# Reading a nanobody interface on an Rrf2 family regulator

The target is a bacterial transcriptional regulator of the Rrf2 family, a group of DNA-binding proteins; the chain used here may be one domain of it.

Target sequence: MKVLNKETDYAVRALISLGMKPDGWVSAKVISGEQAIPYQFLRRILQELIRSGLVESKEGAGGGVRLGKNPAEIGVAEVIEIFQGKVQISECMFRKQLCSNRANCVLRHEIMRIERMVSSEFAKVTIGKLIDDLKAVEAMKG

The binder is a nanobody, a single antibody domain that usually grips its target through three loops, CDR1, CDR2 and CDR3, held on a framework. Residues in both proteins are numbered sequentially along the chain shown, not by an antibody scheme.

Starting nanobody sequence: QVQLVESGGGLVQVGGSLRLSCVVSGSIDDIYIMGWYRQAPGKRREMVADIYSSGDAIYAGSVKGRFTISRDNAKKTSYLQMNNVKPEDTGVYYCRLIARKGYWGQGTQVTVSS

In silico complex, binder last:
Amino acid sequence: MKVLNKETDYAVRALISLGMKPDGWVSAKVISGEQAIPYQFLRRILQELIRSGLVESKEGAGGGVRLGKNPAEIGVAEVIEIFQGKVQISECMFRKQLCSNRANCVLRHEIMRIERMVSSEFAKVTIGKLIDDLKAVEAMKG
Amino acid sequence: QVQLVESGGGLVQVGGSLRLSCVVSGSIDDIYIMGWYRQAPGKRREMVADIYSSGDAIYAGSVKGRFTISRDNAKKTSYLQMNNVKPEDTGVYYCRLIARKGYWGQGTQVTVSS
């Protein structure tokens, strides 16, 4: 079972890379190299992040991208919504109204409750927290 | 087309209160996040508050304890209650929402006078 798709995974990595560089505009090429994200795929991801306000862009000399929001205010749940929509644990029959008996209806309620819990947990996992955790791990190695 | 219309902006005295509203119109379902951002002249746009469909809210540190965000899902409306306003709260306040995509309003001016 995969909770995060490839776009979401790469988006989180791109946001971490930008949060580690708070002092200016960063080129998409730098992010692509540092995070091992295919460049054209990264460009599409950045467009969605800019549309949502999580990333800002600047054209011209000295331009690039930077975070448009404090990393401590960016929950992974927001990134999931942008790139894949609502968290889904069970893909199929309960979403398409294939449930026609009472047992399937009660299971649907429990699955939806669990999905809300997973989304709530991802809302507490922020890009800022991930950056802090990464810095703590790197400091222990030093 | 989806439109976000802010209202309630204007002039307010230091220490006063103001309530902003954002009404979402158009064909849009399952709005996950509704939020408010602001931009003062010469400064970057910053988050003020976000509220999830669950009712959970996140606030910028500078407004925590003074501002309250709420939402009415049936009316597709968010509210920002601004209490004990300060001069640094002056700026253009933008409504934002996330529903698979990000959407922005045109902004409403809030001016805090002494």

The site on the target is mostly helical, with Glu48, Arg51, Ser52, Glu73, Ala77, Glu78, Glu81, Ile82, Ser119, Ala123 and Lys124. Strand residues Glu56, Arg66 and Leu67 and several loop residues, among them Lys69, Gln84, Gly85 and Lys86, complete it. It is a strongly charged surface with a few small nonpolar patches.

Every structure and every binding effect described here is computed, not measured, so whether any of these designs really binds is unknown.

Each design below changes the parent, meaning the best design so far. The starting nanobody is the first parent.

## Arg96Asp

Q: Arg96 sits in CDR3 of the binder. What would you expect Arg96Asp to do to the strength of binding, if anything?

A: Probably weaken it, by a large margin in the prediction, so the parent stays. In the parent, the Arg96 side chain hydrogen-bonds to the backbone of the target's Ser52 and forms a salt bridge with its Glu78, despite having the target's Lys69 nearby. With Asp96 the model finds no placement it trusts, so no new contacts can be read. A likely reason is charge: aspartate is negative, and so is Glu78.

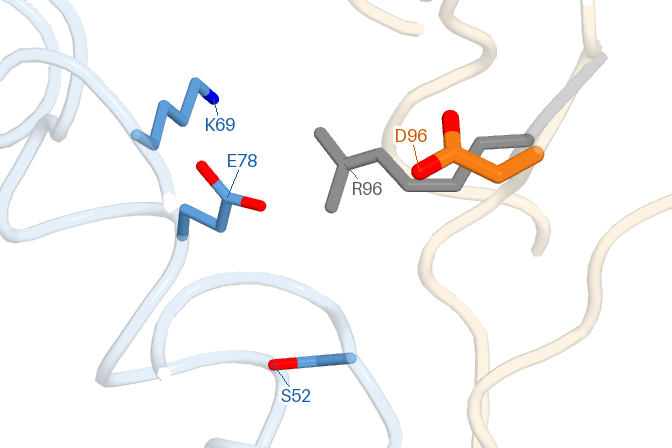
Arg96Asp laid onto the parent's pose, with the old side chain in gray, the new one in orange and the target's Ser52, Lys69 and Glu78 in blue. Dashes in these pictures mark polar contacts in a single prediction; the text follows the consensus of the predictions, so the two can differ.

## Arg100Thr

Q: Arg100 is also in CDR3. Does the Arg100Thr variant enhance binding of the binder to the target?

A: No, it is predicted to reduce binding greatly, and the parent is kept. Arg100 lies against the target's Gln84, while its backbone hydrogen-bonds to Glu81. Once threonine is in place, the predicted complex is too uncertain to show what replaces these contacts. Threonine is much shorter, so it may fail to cover Gln84.

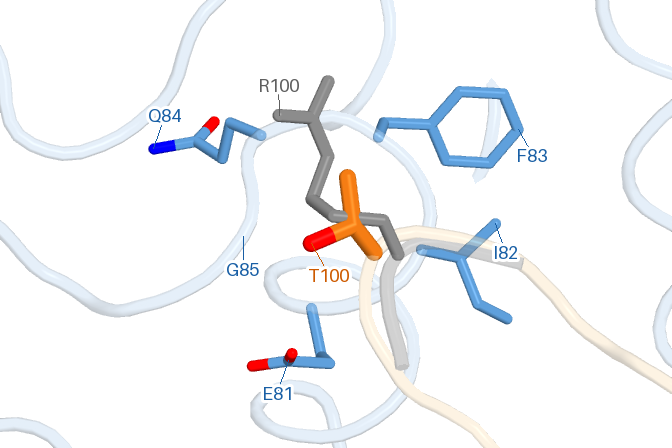
Arg100Thr in close-up, with the target's Glu81, Ile82, Phe83, Gln84 and Gly85.

## Ile98Ala

Q: Ile98 is a nonpolar CDR3 residue. Does Ile98Ala sacrifice binding strength?

A: Yes, much strength is sacrificed in the prediction, and the parent is unchanged. Ile98 rests against the target's Ser52 and Glu81. The alanine variant yields no dependable pose to compare. Alanine is nonpolar too, but smaller, so lost contact area is a reasonable inference.

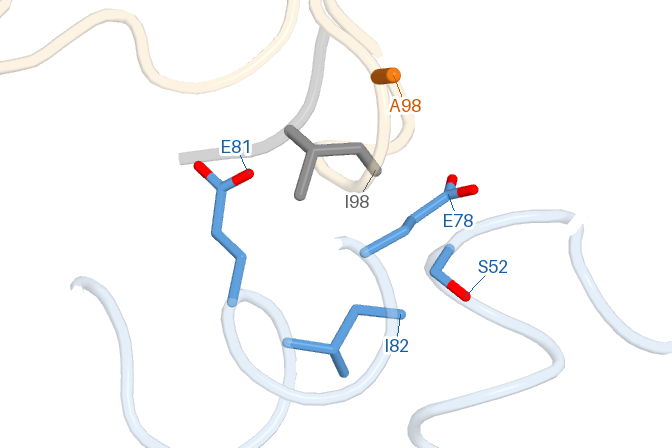
Ile98Ala in close-up, with the target's Ser52, Glu78, Glu81 and Ile82.

## Lys101Gly

Q: Lys101 is near the middle of CDR3. What would you expect Lys101Gly to do to the strength of binding, if anything?

A: Probably strengthen it: this design is predicted to be better than the parent and becomes the new one. Lys101 has no steady contact with the target, whereas Gly101 forms a backbone-to-backbone hydrogen bond with the target's Ile82. Elsewhere, the binder's Tyr32 and Ile98 both gain contact with Glu78, and Trp104 with Ser52. In exchange, Ile98 leaves Ser52 and Glu81, and Arg100 loses its backbone hydrogen bond to Glu81. Having no side chain, glycine may let this part of the loop come closer.

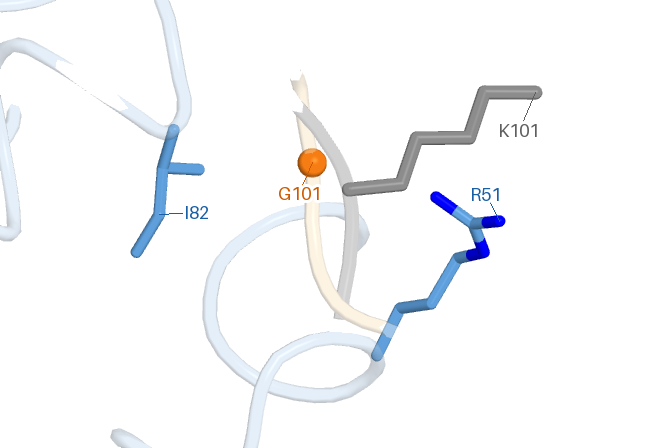
Lys101Gly in close-up, with the target's Arg51 and Ile82.

## Ile33Thr

Q: Ile33 is in CDR1. Does the Ile33Thr variant enhance binding of the binder to the target?

A: No, binding is predicted to fall sharply, and the replacement is not kept. Ile33 packs against the target's Glu78, but Thr33 only grazes it. The binder's Arg44 also loses its packing on the target's Arg66, and Trp104 its packing on Ser52. Threonine is smaller and more polar, which probably makes it a poorer filler here.

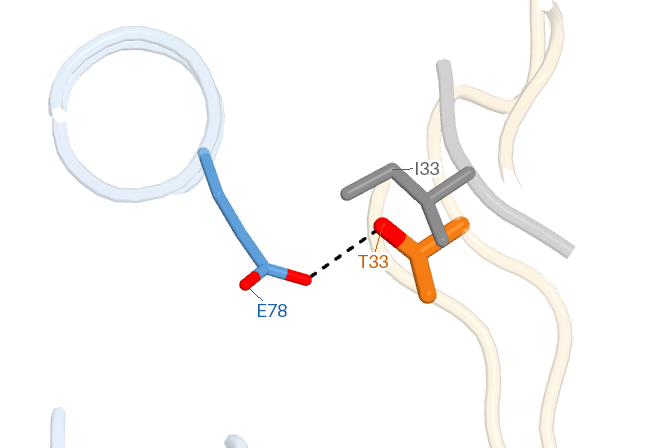
Ile33Thr in close-up, with the target's Glu78.

## Asp50Pro

Q: Asp50 belongs to CDR2. Does Asp50Pro sacrifice binding strength?

A: Yes, the predicted loss is large, and the parent stands. Asp50 forms a salt bridge with the target's Lys69, although the like-charged Glu78 is close. The proline variant gives no reliable view of the interface. Proline carries no charge, so it cannot replace the salt bridge, and that probably contributes to the loss.

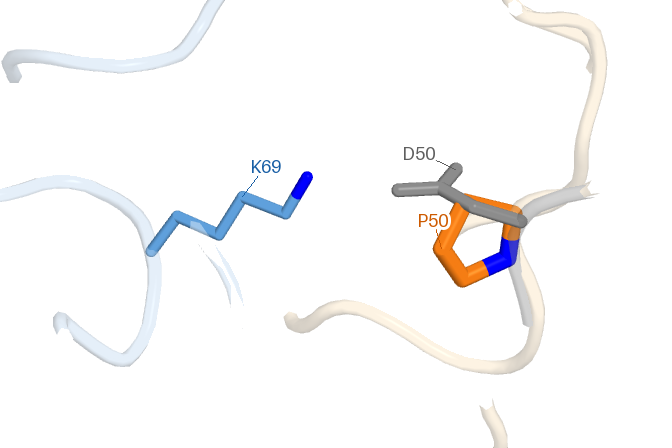
Asp50Pro laid onto the parent's pose, with the target's Lys69.

## Arg96Tyr

Q: Position 96 in CDR3 returns, this time with an aromatic residue. What would you expect Arg96Tyr to do to the strength of binding, if anything?

A: Probably weaken it, again by a large predicted margin, leaving the parent in place. Arg96 still bonds to the backbone of the target's Ser52 and pairs with Glu78. With Tyr96 the model is left without a convincing complex. Tyrosine is neutral and, like aspartate, cannot supply the positive charge that Glu78 appears to favor.

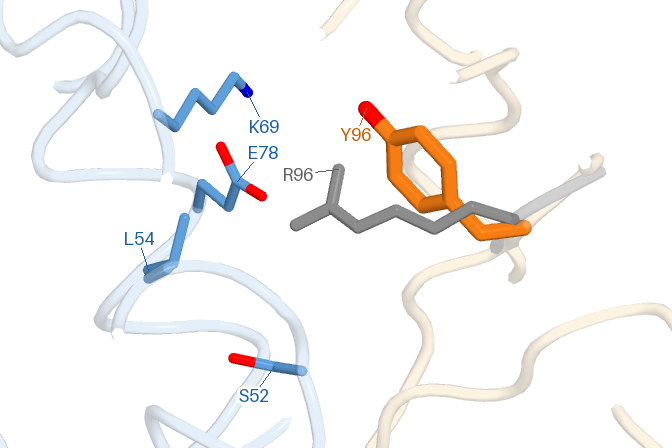
Arg96Tyr laid onto the parent's pose, with the target's Ser52, Leu54, Lys69 and Glu78.

## Gly101Phe

Q: Gly101 is the CDR3 glycine inherited from an earlier replacement. Does the Gly101Phe variant enhance binding of the binder to the target?

A: No, it is predicted to reduce binding by a wide margin, so glycine remains. In the parent, Gly101 shares a backbone-to-backbone hydrogen bond with the target's Ile82. No trustworthy pose shows where Phe101 would go. Its bulk may be too much for a spot where glycine fits closely.

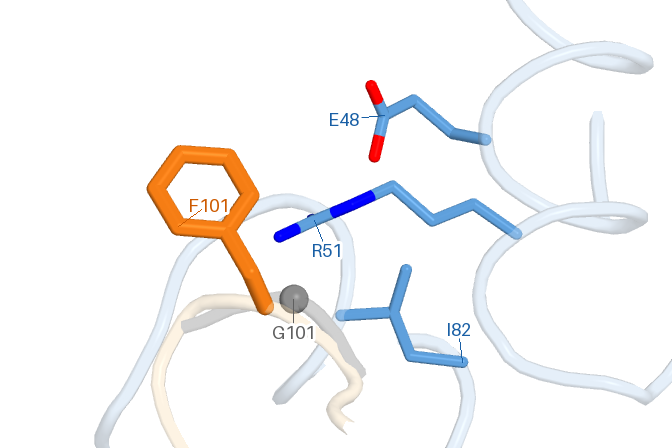
Gly101Phe laid onto the parent's pose, with the target's Glu48, Arg51 and Ile82.

## Tyr103Asp

Q: Tyr103 is near the end of CDR3. Does Tyr103Asp sacrifice binding strength?

A: Yes, strength is heavily sacrificed in the prediction, and the parent is retained. This is a puzzle, because Tyr103 makes only slight contact with the target's Arg51, and a negative aspartate might seem a good partner for that positive residue. The model reaches no firm pose for the variant, and the contacts do not explain the size of the loss.

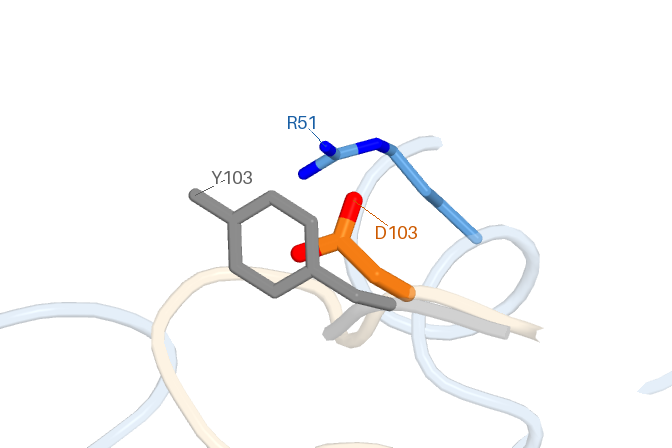
Tyr103Asp laid onto the parent's pose, with the target's Arg51.

## Ala99Pro

Q: Ala99 lies between Ile98 and Arg100 in CDR3. What would you expect Ala99Pro to do to the strength of binding, if anything?

A: Probably weaken it, with a large predicted drop, so the parent continues. Ala99 itself makes only light contact with the target's Glu81 and Ile82, and the proline variant's position is too uncertain to interpret. Such minor contacts do not account for the result.

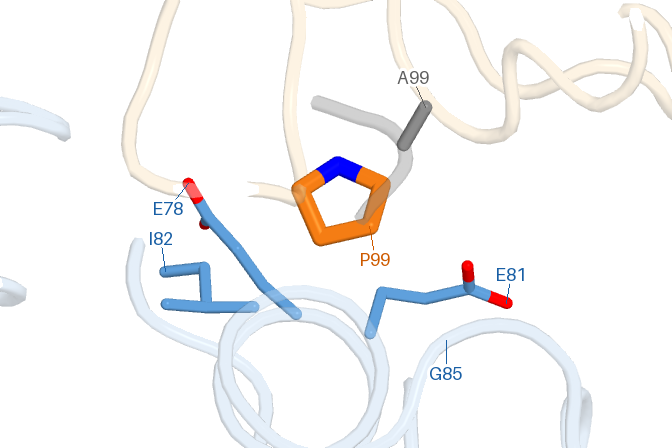
Ala99Pro laid onto the parent's pose, with the target's Glu78, Glu81, Ile82 and Gly85.

## Tyr32Phe

Q: Tyr32 is in CDR1, and this replacement removes only its hydroxyl group. Does the Tyr32Phe variant enhance binding of the binder to the target?

A: Yes, it is predicted to enhance binding, and it becomes the new parent. Tyr32 packs against the target's Ala77, Glu78 and Glu81; Phe32 keeps Ala77 and Glu81 but gives up Glu78. Other binder residues gain contacts: Met47 with Lys69, Tyr52 with Ala123, and Ile98 with Glu81. Phenylalanine stays aromatic but is less polar, which may suit the patch around Ala77.

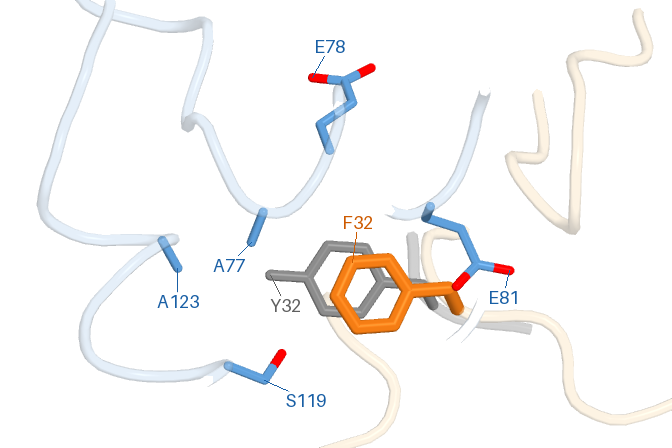
Tyr32Phe in close-up, with the target's Ala77, Glu78, Glu81, Ser119 and Ala123.

## Phe32Ile and Ile98Ser

Q: Two replacements come together, one in CDR1 and one in CDR3. Do Phe32Ile and Ile98Ser sacrifice binding strength?

A: Yes, the pair is predicted to bind far less well, and neither replacement is kept. Phe32 packs on the target's Ala77 and Glu81; Ile32 packs on Glu81 and Lys86 instead, with a backbone hydrogen bond to Glu81. Ile98 covers Glu78, Glu81 and Ile82, whereas Ser98 keeps only Glu78, adding a hydrogen bond to it.

The binder's Ile33, Tyr52 and Arg100 pick up new contacts with Glu81, Ala77 and Glu7 respectively. However, Arg100 loses its hold on Glu81 and Gln84, and Trp104 its packing on Ser52. Reduced nonpolar coverage may matter, but this design cannot divide the blame between the two replacements.

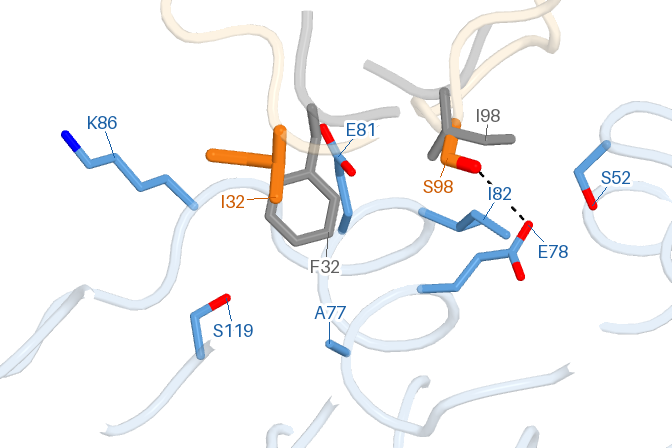
Phe32Ile and Ile98Ser in close-up, with the target's Ser52, Ala77, Glu78, Glu81, Ile82, Lys86 and Ser119.

## Gly101Thr

Q: Gly101 is tested again, with a side chain smaller than phenylalanine. What would you expect Gly101Thr to do to the strength of binding, if anything?

A: Probably weaken it, and the predicted loss is large, so Gly101 stays. In this parent, the glycine lightly touches the target's Glu81 and Ile82. The threonine variant settles into no credible pose. Even a modest side chain may take up too much room here.

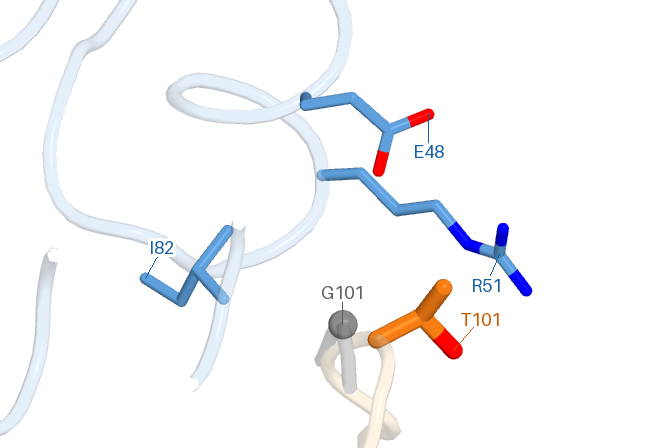
Gly101Thr laid onto the parent's pose, with the target's Glu48, Arg51 and Ile82.

## Arg96Tyr and Gly102Asp

Q: Two CDR3 positions change at once. Does the variant with Arg96Tyr and Gly102Asp enhance binding of the binder to the target?

A: No, it is predicted to reduce binding greatly, and the parent is kept. The binder also sits differently on the target. Arg96 gives up its bonds to Ser52 and Glu78, and Tyr96 instead packs on and hydrogen-bonds to the target's Arg43. Gly102 only brushes Arg51 and Ser52, while Asp102 forms a salt bridge with Arg51 and a hydrogen bond with Gln47.

These new bonds do not rescue the prediction. Arg96Tyr alone also fares far worse in an earlier parent, but the share due to Gly102Asp remains unknown.

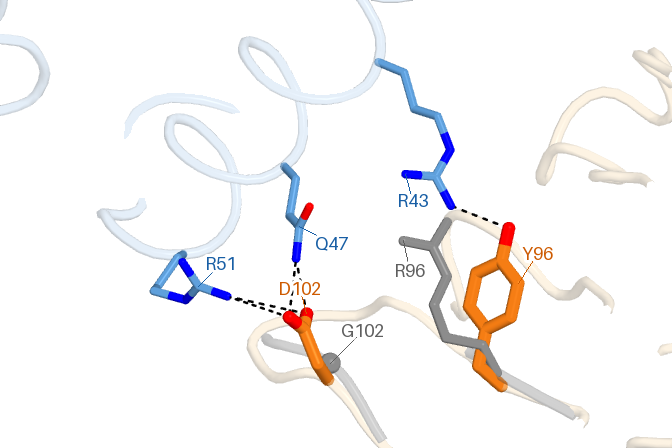
Arg96Tyr and Gly102Asp, with the old binder laid onto the new pose and the target's Arg43, Gln47 and Arg51 shown.

## Asp56Tyr and Ala57Thr

Q: These neighbors are in CDR2, and neither has a steady contact with the target in the parent. Do Asp56Tyr and Ala57Thr sacrifice binding strength?

A: No, strength is predicted to improve, and both replacements pass into the new parent. Tyr56 packs on the target's Ala123 and Lys124, while Thr57 still has no steady contact. The binder's Ile58 gains packing on Glu73 and Arg100 on Gly85, though Ile98 loses Glu78. Tyrosine's broad aromatic side chain may explain the added contact, but the two replacements are not tested apart.

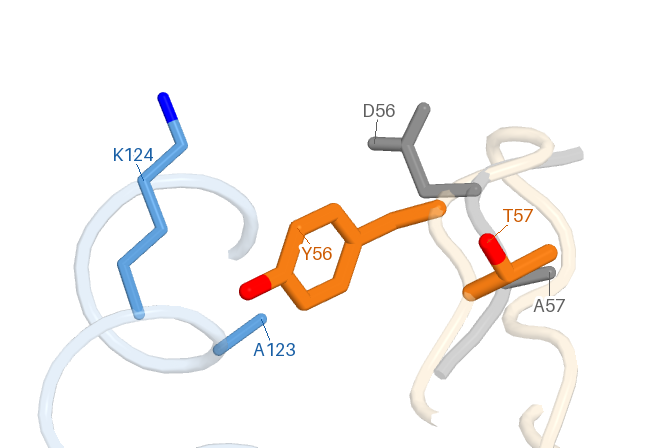
Asp56Tyr and Ala57Thr in close-up, with the target's Ala123 and Lys124.

## Gly102Trp

Q: Gly102 is in CDR3, beside Gly101. What would you expect Gly102Trp to do to the strength of binding, if anything?

A: Probably weaken it: the design is predicted to be worse than the parent, which remains. Gly102 makes a backbone hydrogen bond to the target's Ser52. Trp102 replaces it with packing on Arg51 and Ser52 and a hydrogen bond to Glu48, yet Arg100 loses its packing on Gln84. Tryptophan's size may disturb the neighboring loop contacts, so more contact at one position need not mean a better interface.

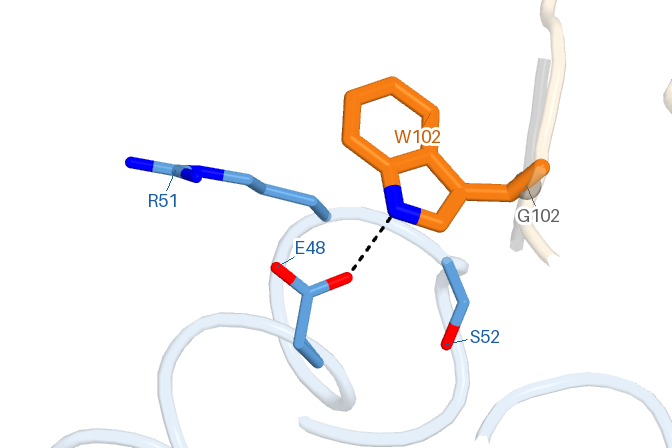
Gly102Trp in close-up, with the target's Glu48, Arg51 and Ser52.

## Phe32Arg

Q: Position 32 in CDR1 receives a positive charge. Does the Phe32Arg variant enhance binding of the binder to the target?

A: No, it is predicted to reduce binding, and Phe32 is retained. Phe32 packs on the target's Ala77 and Glu81. Arg32 gains a salt bridge with Glu81 and touches Lys86, but leaves Ala77. The binder's Ile33, Tyr37 and Tyr52 gain contacts with Glu81, Lys69 and Ala77, while Arg100 loses its backbone hydrogen bond to Glu81. The charged side chain may be a poor substitute for a nonpolar one beside Ala77.

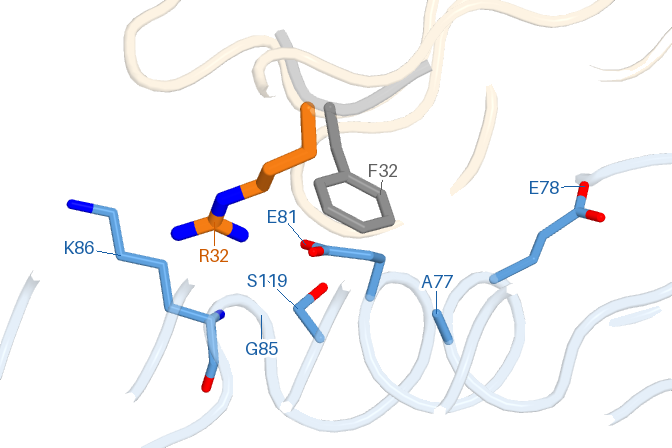
Phe32Arg in close-up, with the target's Ala77, Glu78, Glu81, Gly85, Lys86 and Ser119.

## The best design

The best design is the parent that carries Lys101Gly, Tyr32Phe, Asp56Tyr and Ala57Thr. It is predicted to bind far better than the starting nanobody, with a confidently modelled interface.

Final nanobody sequence: QVQLVESGGGLVQVGGSLRLSCVVSGSIDDIFIMGWYRQAPGKRREMVADIYSSGYTIYAGSVKGRFTISRDNAKKTSYLQMNNVKPEDTGVYYCRLIARGGYWGQGTQVTVSS

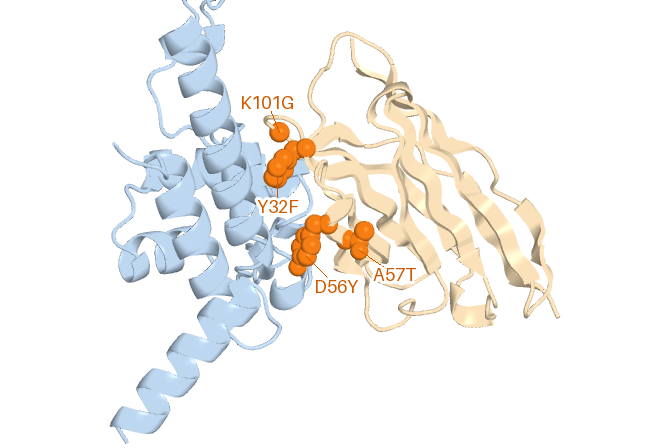
The whole final complex, with the target in pale blue, the binder in pale orange and the side chains that differ from the start as orange spheres.

## What this target wants from a binder

The predictions favor matching the target's charges one by one. Binder position 96 calls for a positive side chain to meet Glu78 and reach Ser52; aspartate and tyrosine both do badly there. Position 50 seems to want a negative charge for Lys69, although proline is the only alternative tried. Asp30, paired with Lys86, and Arg44, paired with Glu56, follow the same logic but are never varied.

Between these pairs, the predictions favor well-filled nonpolar contacts. Position 32 does best with phenylalanine against Ala77 and Glu81, ahead of tyrosine and arginine. Isoleucine fares poorly there too, but only alongside Ile98Ser. Isoleucine is the better choice at position 33 than threonine, and at position 98 than alanine. An aromatic residue at position 56 looks useful against Ala123 and Lys124, with the caution that it arrives together with Thr57.

In CDR3, position 101 favors glycine over lysine, threonine and phenylalanine, and position 102 favors glycine over tryptophan. Arg100 is preferred to threonine beside Gln84. Ala99 and Tyr103 are also best left alone on this evidence, though their contacts do not show why.

What the predictions advise against is reversing or removing a paired charge, trimming the isoleucines, and adding bulk at the CDR3 glycines. They also warn against judging a replacement by its new bonds alone, since several designs gain a salt bridge or hydrogen bond and are still predicted to bind less well.